Reshaping a nanobody against a bacterial GNAT family N-acetyltransferase

The binder covered a helical surface of this acetyltransferase, where nonpolar side chains lay among charged and polar ones. All structures and binding outcomes described here were computed, and none was measured.

Target sequence: MEEDVVRRVFGGQVCLVVRMMPDERRIALEEAVALWRRSVKATHAFLTEEDIDSLVPSVMAGWLGVPELWSVRDAAGTMQAFMGIGGEMLEMLFVDPGWRGRGIGRALVELATGCRGVVRVDVNEQNPQAAGFYERMGFCVTGRSETDGEGRPFPLLHMVWCPGRFGAG

Starting nanobody (VHH), numbered sequentially along the chain: EVQLVESGGGLVQAGGSLRLSCVASGITLENQILAWYRQPPGNERDWVATIYEDITLYADSVKGRFTVSRDNAKNTLYLQMNSLEPEDTATYYCWDANSNIWGQGTLVTVSS

The two are predicted to dock like this:
């Protein structure tokens, strides 16, 4: 039996963790882009508004086309997070800024690595909070690129899930 | 072979209008995520507008002045540009995000 909807509690509120079907992705597209925009503005200070705007068509393509997509909706039905998976790669993970620190990101990454076969993620070097988060989740930096996937001068750290690395932290 | 070919650029006075076309061959545009970008002289390429099915999104700088549309029978993407300003001067490119194919661009010059 496949579980496409699971109830979870985040910050004292019951939320729905949903594996998104293609028709659901189209219906929620504008909401997802708006969530992505808020999240990136809050976490990627190195990007200008123009940099962010230039990514809108790519984010839409990722949202519609990524092989596996999960969302988190609060009790009012508002999307507060989503995660895109392409094979072994965590392609996208975005959490609403007002919902950070409630365990949503951890729960999604644990689903990705523990249940969905994810072993890789790329993060912007200029976003050290994200790199720290993935390190705490068991990822290790294995490489670096000078530019992002679109050739812009925003370096990426390449990380691999290495669960045998345990630490105090 | 997939190609996108822009046309309709030219010189226009501020306050004027211009309609750009992007004709596709080798691909059907109907279900694609399509966008217009523009590159002002000496600057980076900026996003202008996107269309997917009935959904359209616009950069703030063009909202209310520009309209993106698609004619599936002609396999053509359009950008209607109204109330043009000198700051709209740029080479305009169409882009199919699904295939990652760009057109060659068409120059729009808005004189004051």
């Amino acid at each position: 039996m496949e579980e496409d909807v699971v109830r979870r509690v985040f910050g004292g509120q019951v939320c729905l963790v949903v594996r998104m079907m293609p028709d659901e992705r189209r219906i929620a597209l504008e909401e997802a882009v708006a969530l992505w925009r808020r999240s990136v503005k809050a976490t990627h200070a190195f990007l200008t508004e123009e940099d962010i705007d230039s990514l809108v068509p790519s984010v839409m393509a990722g949202w519609l086309g990524v092989p596996e997509l999960w969302s988190v909706r609060d009790a009012a039905g508002t999307m507060q997070a989503f995660m895109g998976i392409g094979g072994e790669m965590l392609e996208m993970l975005f959490v609403d800024p007002g919902w950070r620190g409630r365990g949503i990101g951890r729960a999604l990454v644990e689903l990705a690595t523990g249940c969905r076969g994810v072993v890789r993620v790329d993060v912007n070097e200029q976003n050290p909070q994200a790199a720290g988060f993935y390190e705490r989740m068991g990822f290790c930096v294995t490489g670096r690129s000078e530019t992002d996937g679109e050739g812009r001068p925003f370096p990426l750290l390449h990380m691999v899930w290495c669960p045998g690395r345990f630490g105090a932290g | 072979e997939v190609q996108l070919v822009e046309s309709g650029g030219g010189l226009v006075q501020a306050g004027g209008s211009l309609r750009l076309s992007c004709v596709a061959s080798g691909i059907t545009l109907e279900n694609q995520i399509l966008a217009w970008y523009r590159q002002p002289p000496g600057n980076e390429r900026d996003w202008v507008a996107t269309i997917y099915e009935d959904i359209t999104l616009y950069a703030d700088s063009v909202k209310g002045r520009f309209t993106v549309s698609r004619d599936n029978a002609k396999n053509t993407l359009y950008l209607q540009m109204n109330s043009l300003e000198p700051e709209d001067t740029a080479t305009y490119y169409c882009w199919d995000a699904n295939s990652n194919i760009w057109g060659q661009g068409t120059l729009v010059t808005v004189s004051s």

At the start, the binder's framework residues Y37 and W47 and its CDR3 residue W95 surrounded target P57. CDR1 and CDR2 covered target L29, M60 and L64, and binder E53 formed a salt bridge with target R26. Every swap was made in the binder, on the current lead, which was initially the starting design.

1. T50S and L57N changed two CDR2 residues that rested against target M60. The pair was expected to lower affinity, and the lead was kept. The mutant could not be placed reliably on the target. Both swaps removed nonpolar surface beside a methionine, a plausible cost that could not be assigned to either alone.

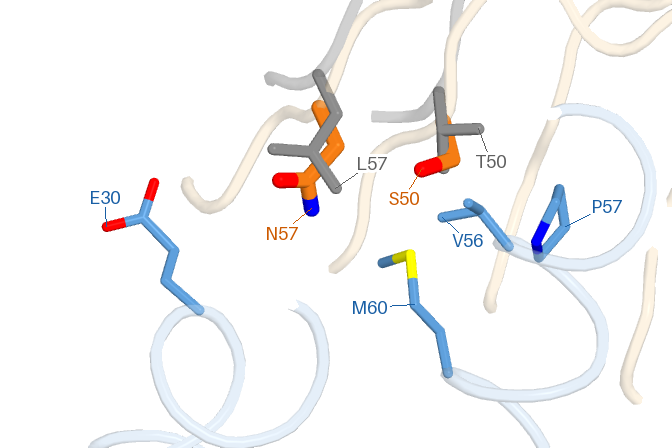
T50S and L57N near target E30, V56, P57 and M60, with old side chains in gray, new ones in orange and target residues in blue. Each close-up shows one of several predicted models, with close polar atoms joined by dashes; the text counts only contacts that most of the models share.

2. A97T replaced a CDR3 alanine that only grazed target P57 and A61. The model strongly favored complex formation with this swap, and the mutant became the current lead. Threonine packed against target P57, so its branched side chain probably filled space that alanine had left open.

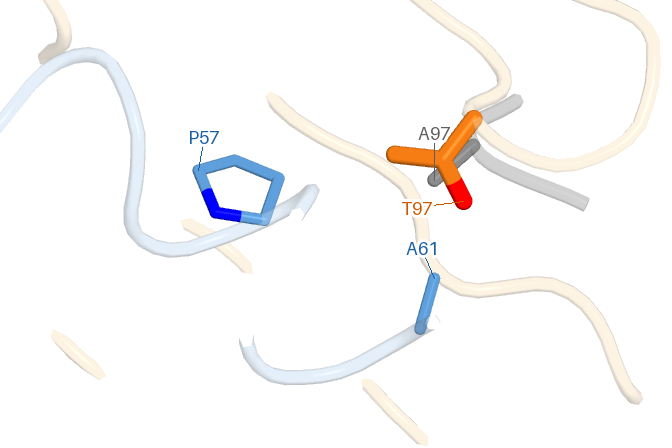
A97T beside target P57 and A61.

3. Y52F and L57I altered a CDR2 tyrosine lying on target L64 and a leucine now only brushing target E30, V33, V56 and M60. The mutant was predicted to bind more loosely than the lead and was set aside. F52 contacted target R26 and L64, while I57 contacted target E30, V33 and M60. This added packing did not explain the decline.

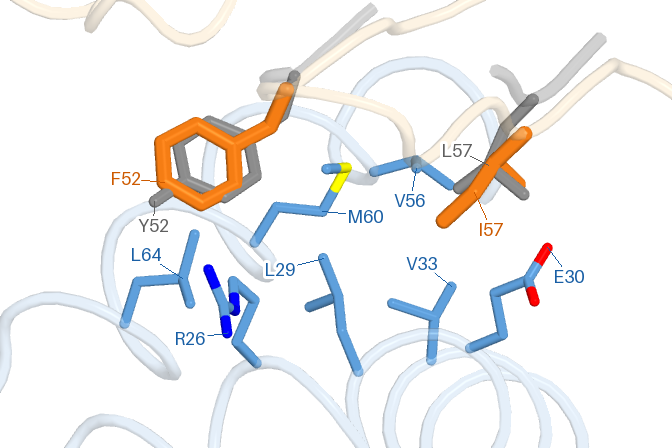
Y52F and L57I among target R26, L29, E30, V33, V56, M60 and L64.

4. Y52Q and E53Q replaced the ring on target L64 and the acid paired with target R26. The computed verdict was detrimental, so neither was kept. Both glutamines hydrogen-bonded to target R26, and Q52 still touched target L64. Binder I55 gained target M60, while binder I33 lost target L64. Neutral hydrogen bonds were probably poor compensation for an aromatic ring and a salt bridge.

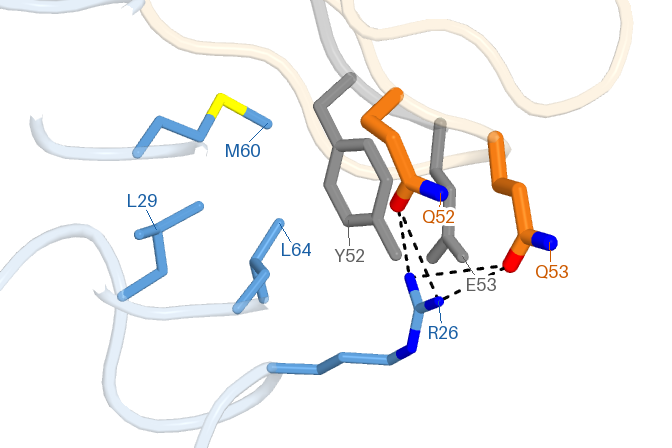
Y52Q and E53Q with target R26, L29, M60 and L64.

5. L57I alone changed the leucine that skimmed target E30, V33, V56 and M60. Predicted binding came out about equal to that of the lead, which stayed. Isoleucine packed on target V33 and M60, suggesting that either branched hydrocarbon suited the position. The decline in mutant 3 therefore seemed to involve Y52F, alone or in that pairing.

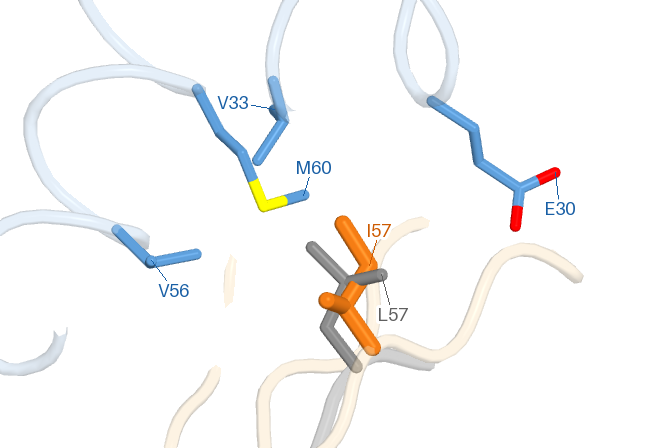
L57I facing target E30, V33, V56 and M60.

6. I33Y and I55K replaced a CDR1 isoleucine touching target P57, M60, A61 and L64, and a CDR2 isoleucine touching target L29 and E30. The model rated the mutant a far less potent binder, and it was dropped. No dependable binding arrangement emerged. Tyrosine may have crowded the helix, or lysine may have suited the leucine contact poorly despite the neighboring glutamate.

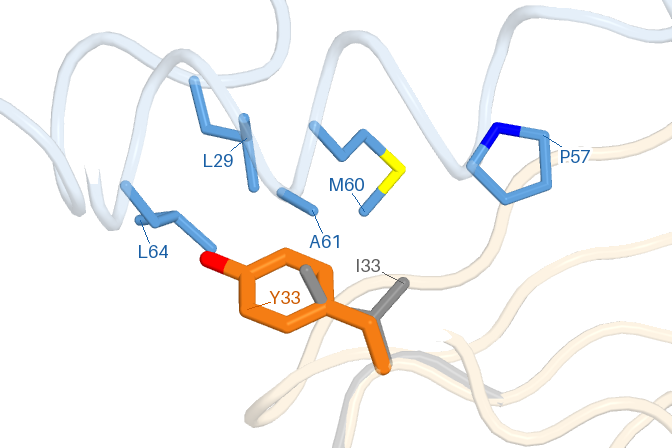
I33Y, laid onto the earlier design's pose, with target L29, P57, M60, A61 and L64.

7. T50H and L57D changed the threonine against target M60 and the leucine lightly touching target E30, V33, V56 and M60. Affinity was expected to fall sharply, leaving the lead in place. The position of the binder became uncertain. Histidine may have been too bulky, and aspartate would have brought negative charge near target E30 and a nonpolar patch.

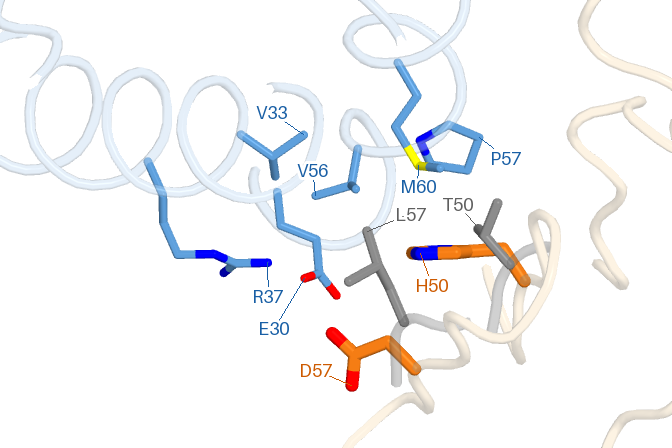
T50H and L57D near target E30, V33, R37, V56, P57 and M60.

8. I33F and I55V altered the isoleucines on target P57, M60, A61 and L64 and on target L29 and E30, respectively. The prediction strongly disfavored complex formation, and the pair was discarded. Again there was no trustworthy model of the complex. Both replacements were nonpolar, which pointed to shape: a ring too large at binder position 33, a valine too short at 55, or both.

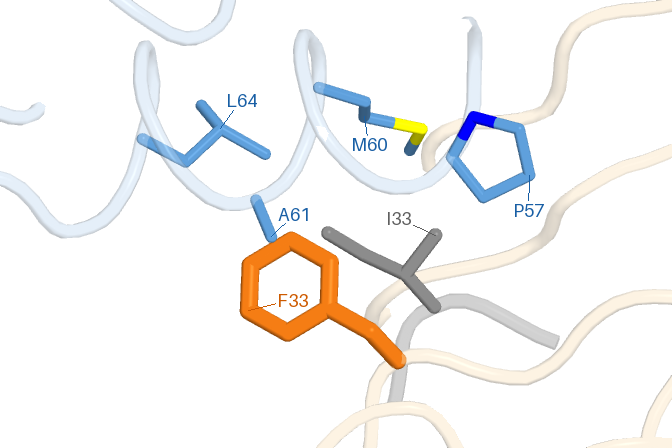
I33F beside target P57, M60, A61 and L64.

9. T50A and Y52F each removed a hydroxyl group, from residues contacting target M60 and L64, respectively. The mutant was predicted to bind more tightly and became the current lead. A50 retained target M60, and F52 packed on target R26, L29 and L64. Since Y52F had also appeared in the weaker mutant 3, its value may have depended on its partner. A smaller neighbor perhaps let the ring settle, though neither swap was isolated.

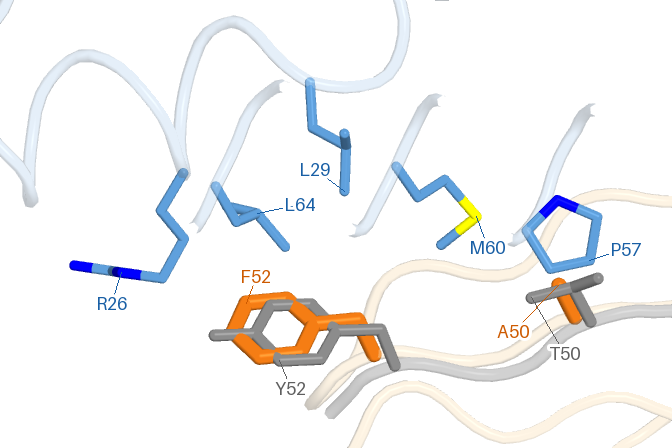
Y52F and T50A with target R26, L29, P57, M60 and L64.

10. I33Y and F52Y changed the isoleucine on target M60, A61 and L64 and the phenylalanine on target R26, L29 and L64. The computed effect was highly detrimental, and the lead stood. The binder adopted a different pose, with Y33 hydrogen-bonding to target D53 and packing on it and V56, and Y52 lying on target P57 and M60. Earlier leads had held Y52 in the original pose, making the ring at 33 the likelier cause.

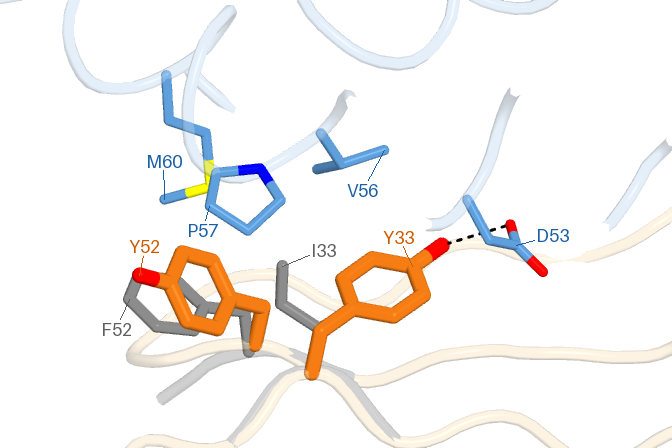
I33Y and F52Y with target D53, V56, P57 and M60, the old binder laid onto the new pose.

11. I55F and T97A replaced the isoleucine against target L29 and E30 and the threonine against target P57. Modelled binding came out far weaker, so both were rejected. The mutant had no well-defined placement. Undoing the swap from mutant 2 probably contributed, which left the effect of phenylalanine at binder position 55 unclear.

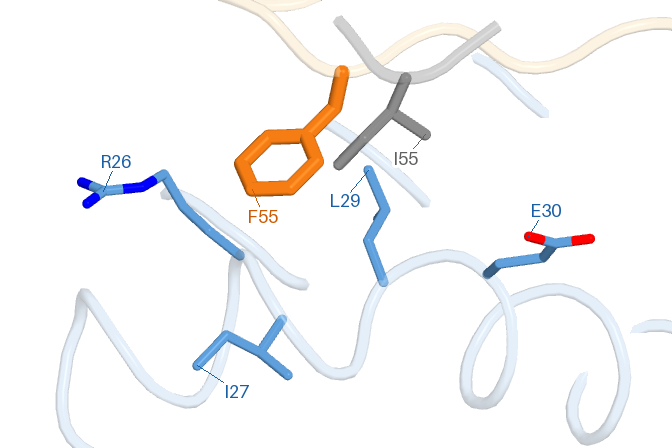
I55F near target R26, I27, L29 and E30.

12. F52L exchanged the ring spanning target R26, L29 and L64 for an aliphatic side chain. The binder was predicted to be less potent, and phenylalanine stayed. Leucine reached only target L64, while binder I33 shifted from target L64 toward P57. Nonpolar character was apparently insufficient here without the reach of the ring.

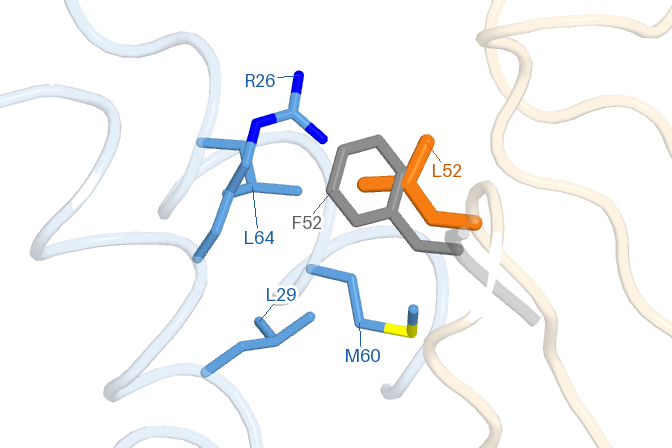
F52L with target R26, L29, M60 and L64.

13. F52W and E53T altered that same ring and the glutamate that packed and paired with target R26. The swaps were expected to reduce affinity and were not carried forward. W52 retained target R26, L29 and L64, T53 hydrogen-bonded to the arginine, and binder D54 took up a salt bridge with it. With so much preserved, the contacts offered no clear explanation.

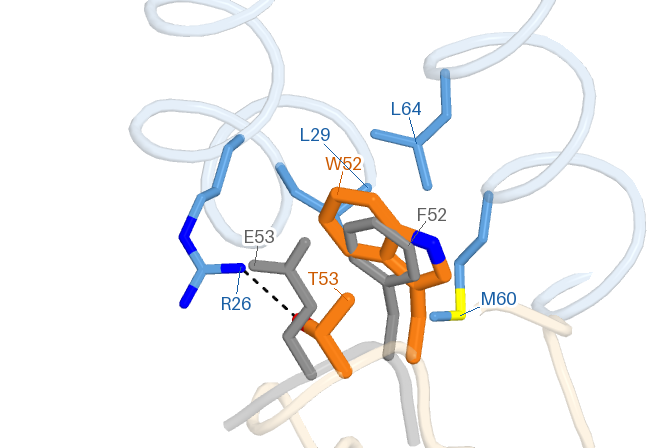
F52W and E53T beside target R26, L29, M60 and L64.

14. F52L and E53Q changed the phenylalanine on target R26, L29 and L64 and the arginine's glutamate partner. The model disfavored this complex, so the lead was unchanged. L52 and binder I33 behaved as in mutant 12, and Q53 offered target R26 a hydrogen bond in place of the salt bridge. F52L could have accounted for the decline by itself, so the cost of neutralizing E53 remained unresolved.

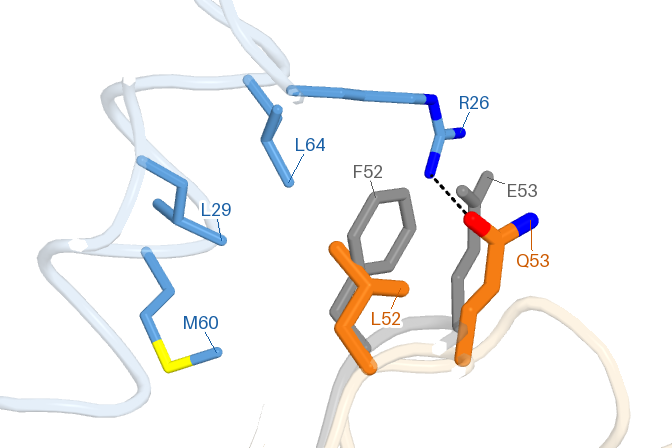
F52L and E53Q near target R26, L29, M60 and L64.

15. I33T and T97S shrank the residue on target M60, A61 and L64 and the residue on target P57. Predicted binding was on par with the lead, which was retained. T33 kept target M60 and A61, while S97 only brushed target A61. Binder A50 moved from target M60 to P57, binder I55 moved from target L29 to M60, and binder L57 lost target V33. Binder D54 gained a salt bridge with target R26, and these adjustments may together have offset the lost packing.

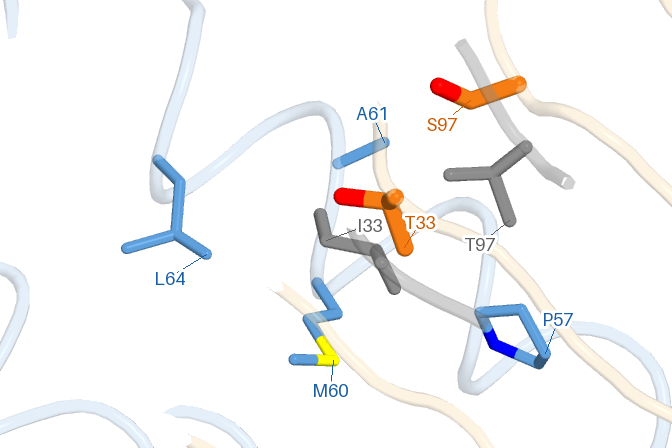
I33T and T97S with target P57, M60, A61 and L64.

16. F52N put a small amide in place of the ring on target R26, L29 and L64. The computed verdict was severely detrimental, and the swap was abandoned. N52 touched target M60 and L64, but binder A50 lost target M60 and binder L57 lost target V33 and M60. The larger decline than with leucine suggested that both size and nonpolar character mattered, partly by supporting nearby CDR2 contacts.

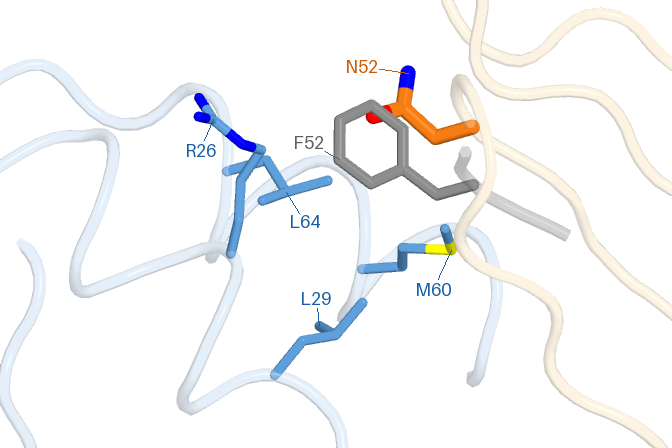
F52N among target R26, L29, M60 and L64.

17. I33D introduced an acid where isoleucine lay against target M60, A61 and L64. Predicted binding came out much weaker, and isoleucine was kept. The model could not settle on a bound arrangement. Burying a charge against these nonpolar residues was probably costly, whereas neutral threonine had been tolerated in mutant 15.

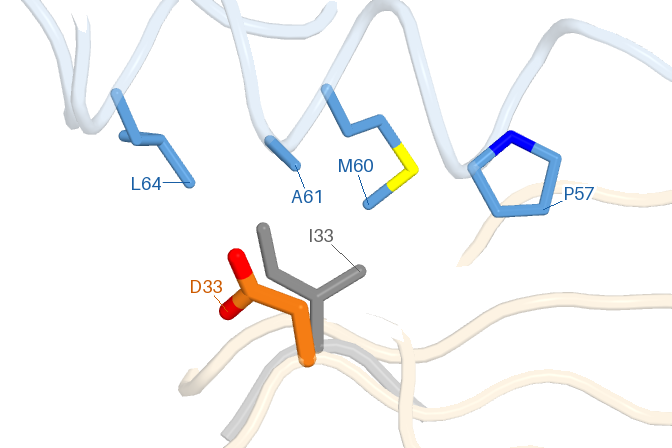
I33D, laid onto the earlier design's pose, with target P57, M60, A61 and L64.

18. I55L and T97Y replaced the isoleucine on target L29 and E30 and the threonine on target P57. The model rated this mutant a more potent binder, and it became the current lead. L55 packed on target R26, L29 and L64, and Y97 lay over target S58 and A61. Binder D54 formed a salt bridge with target R26, and binder L57 traded target V33 for L29. Binder I33 lost target L64, and binder A50 lost target M60. Better coverage at both ends of the site probably outweighed these losses, though neither swap could be credited separately.

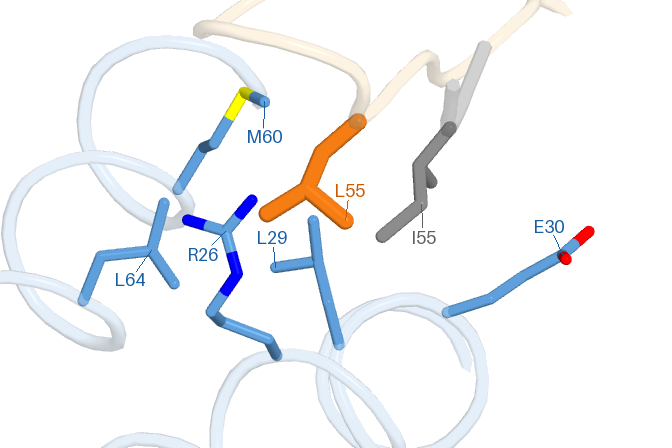
I55L with target R26, L29, E30, M60 and L64.

Mutant 18 was the best design overall, differing from the start by T50A, Y52F, I55L and A97Y. It had a confidently modelled interface and was predicted to bind far better than the starting nanobody.

Final sequence: EVQLVESGGGLVQAGGSLRLSCVASGITLENQILAWYRQPPGNERDWVAAIFEDLTLYADSVKGRFTVSRDNAKNTLYLQMNSLEPEDTATYYCWDYNSNIWGQGTLVTVSS

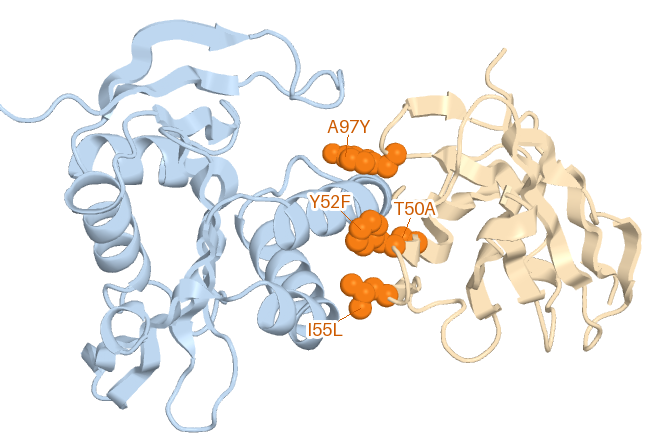
The whole final complex, with the target in pale blue, the binder in pale orange and side chains that differ from the start as orange spheres.

The predictions favored a binder that covered the target's nonpolar patch and met its charged rim with opposite charges. Binder Y37, W47 and W95 enclosed target P57, with Y37 also hydrogen-bonding to the backbone of target S54, although none of these binder residues was varied. At the rim, binder E53 and D54 paired with target R26, and binder K63 with target E30. Every mutant lacking E53 was predicted to be weaker, but each also changed position 52.

Over target L29, M60, A61 and L64, the predictions favored a compact, uncharged residue at binder position 33, alanine at 50 together with phenylalanine at 52, leucine at 55, and leucine or isoleucine at 57. Binder position 97 benefited from more than alanine, either threonine against target P57 or, alongside L55, tyrosine over target S58 and A61.

The clearest things to avoid were aspartate at binder position 33 and leucine or asparagine at 52. Aromatic rings at 33, polar residues at 57, serine or histidine at 50, and lysine, valine or phenylalanine at 55 were also disfavored, though only in paired swaps.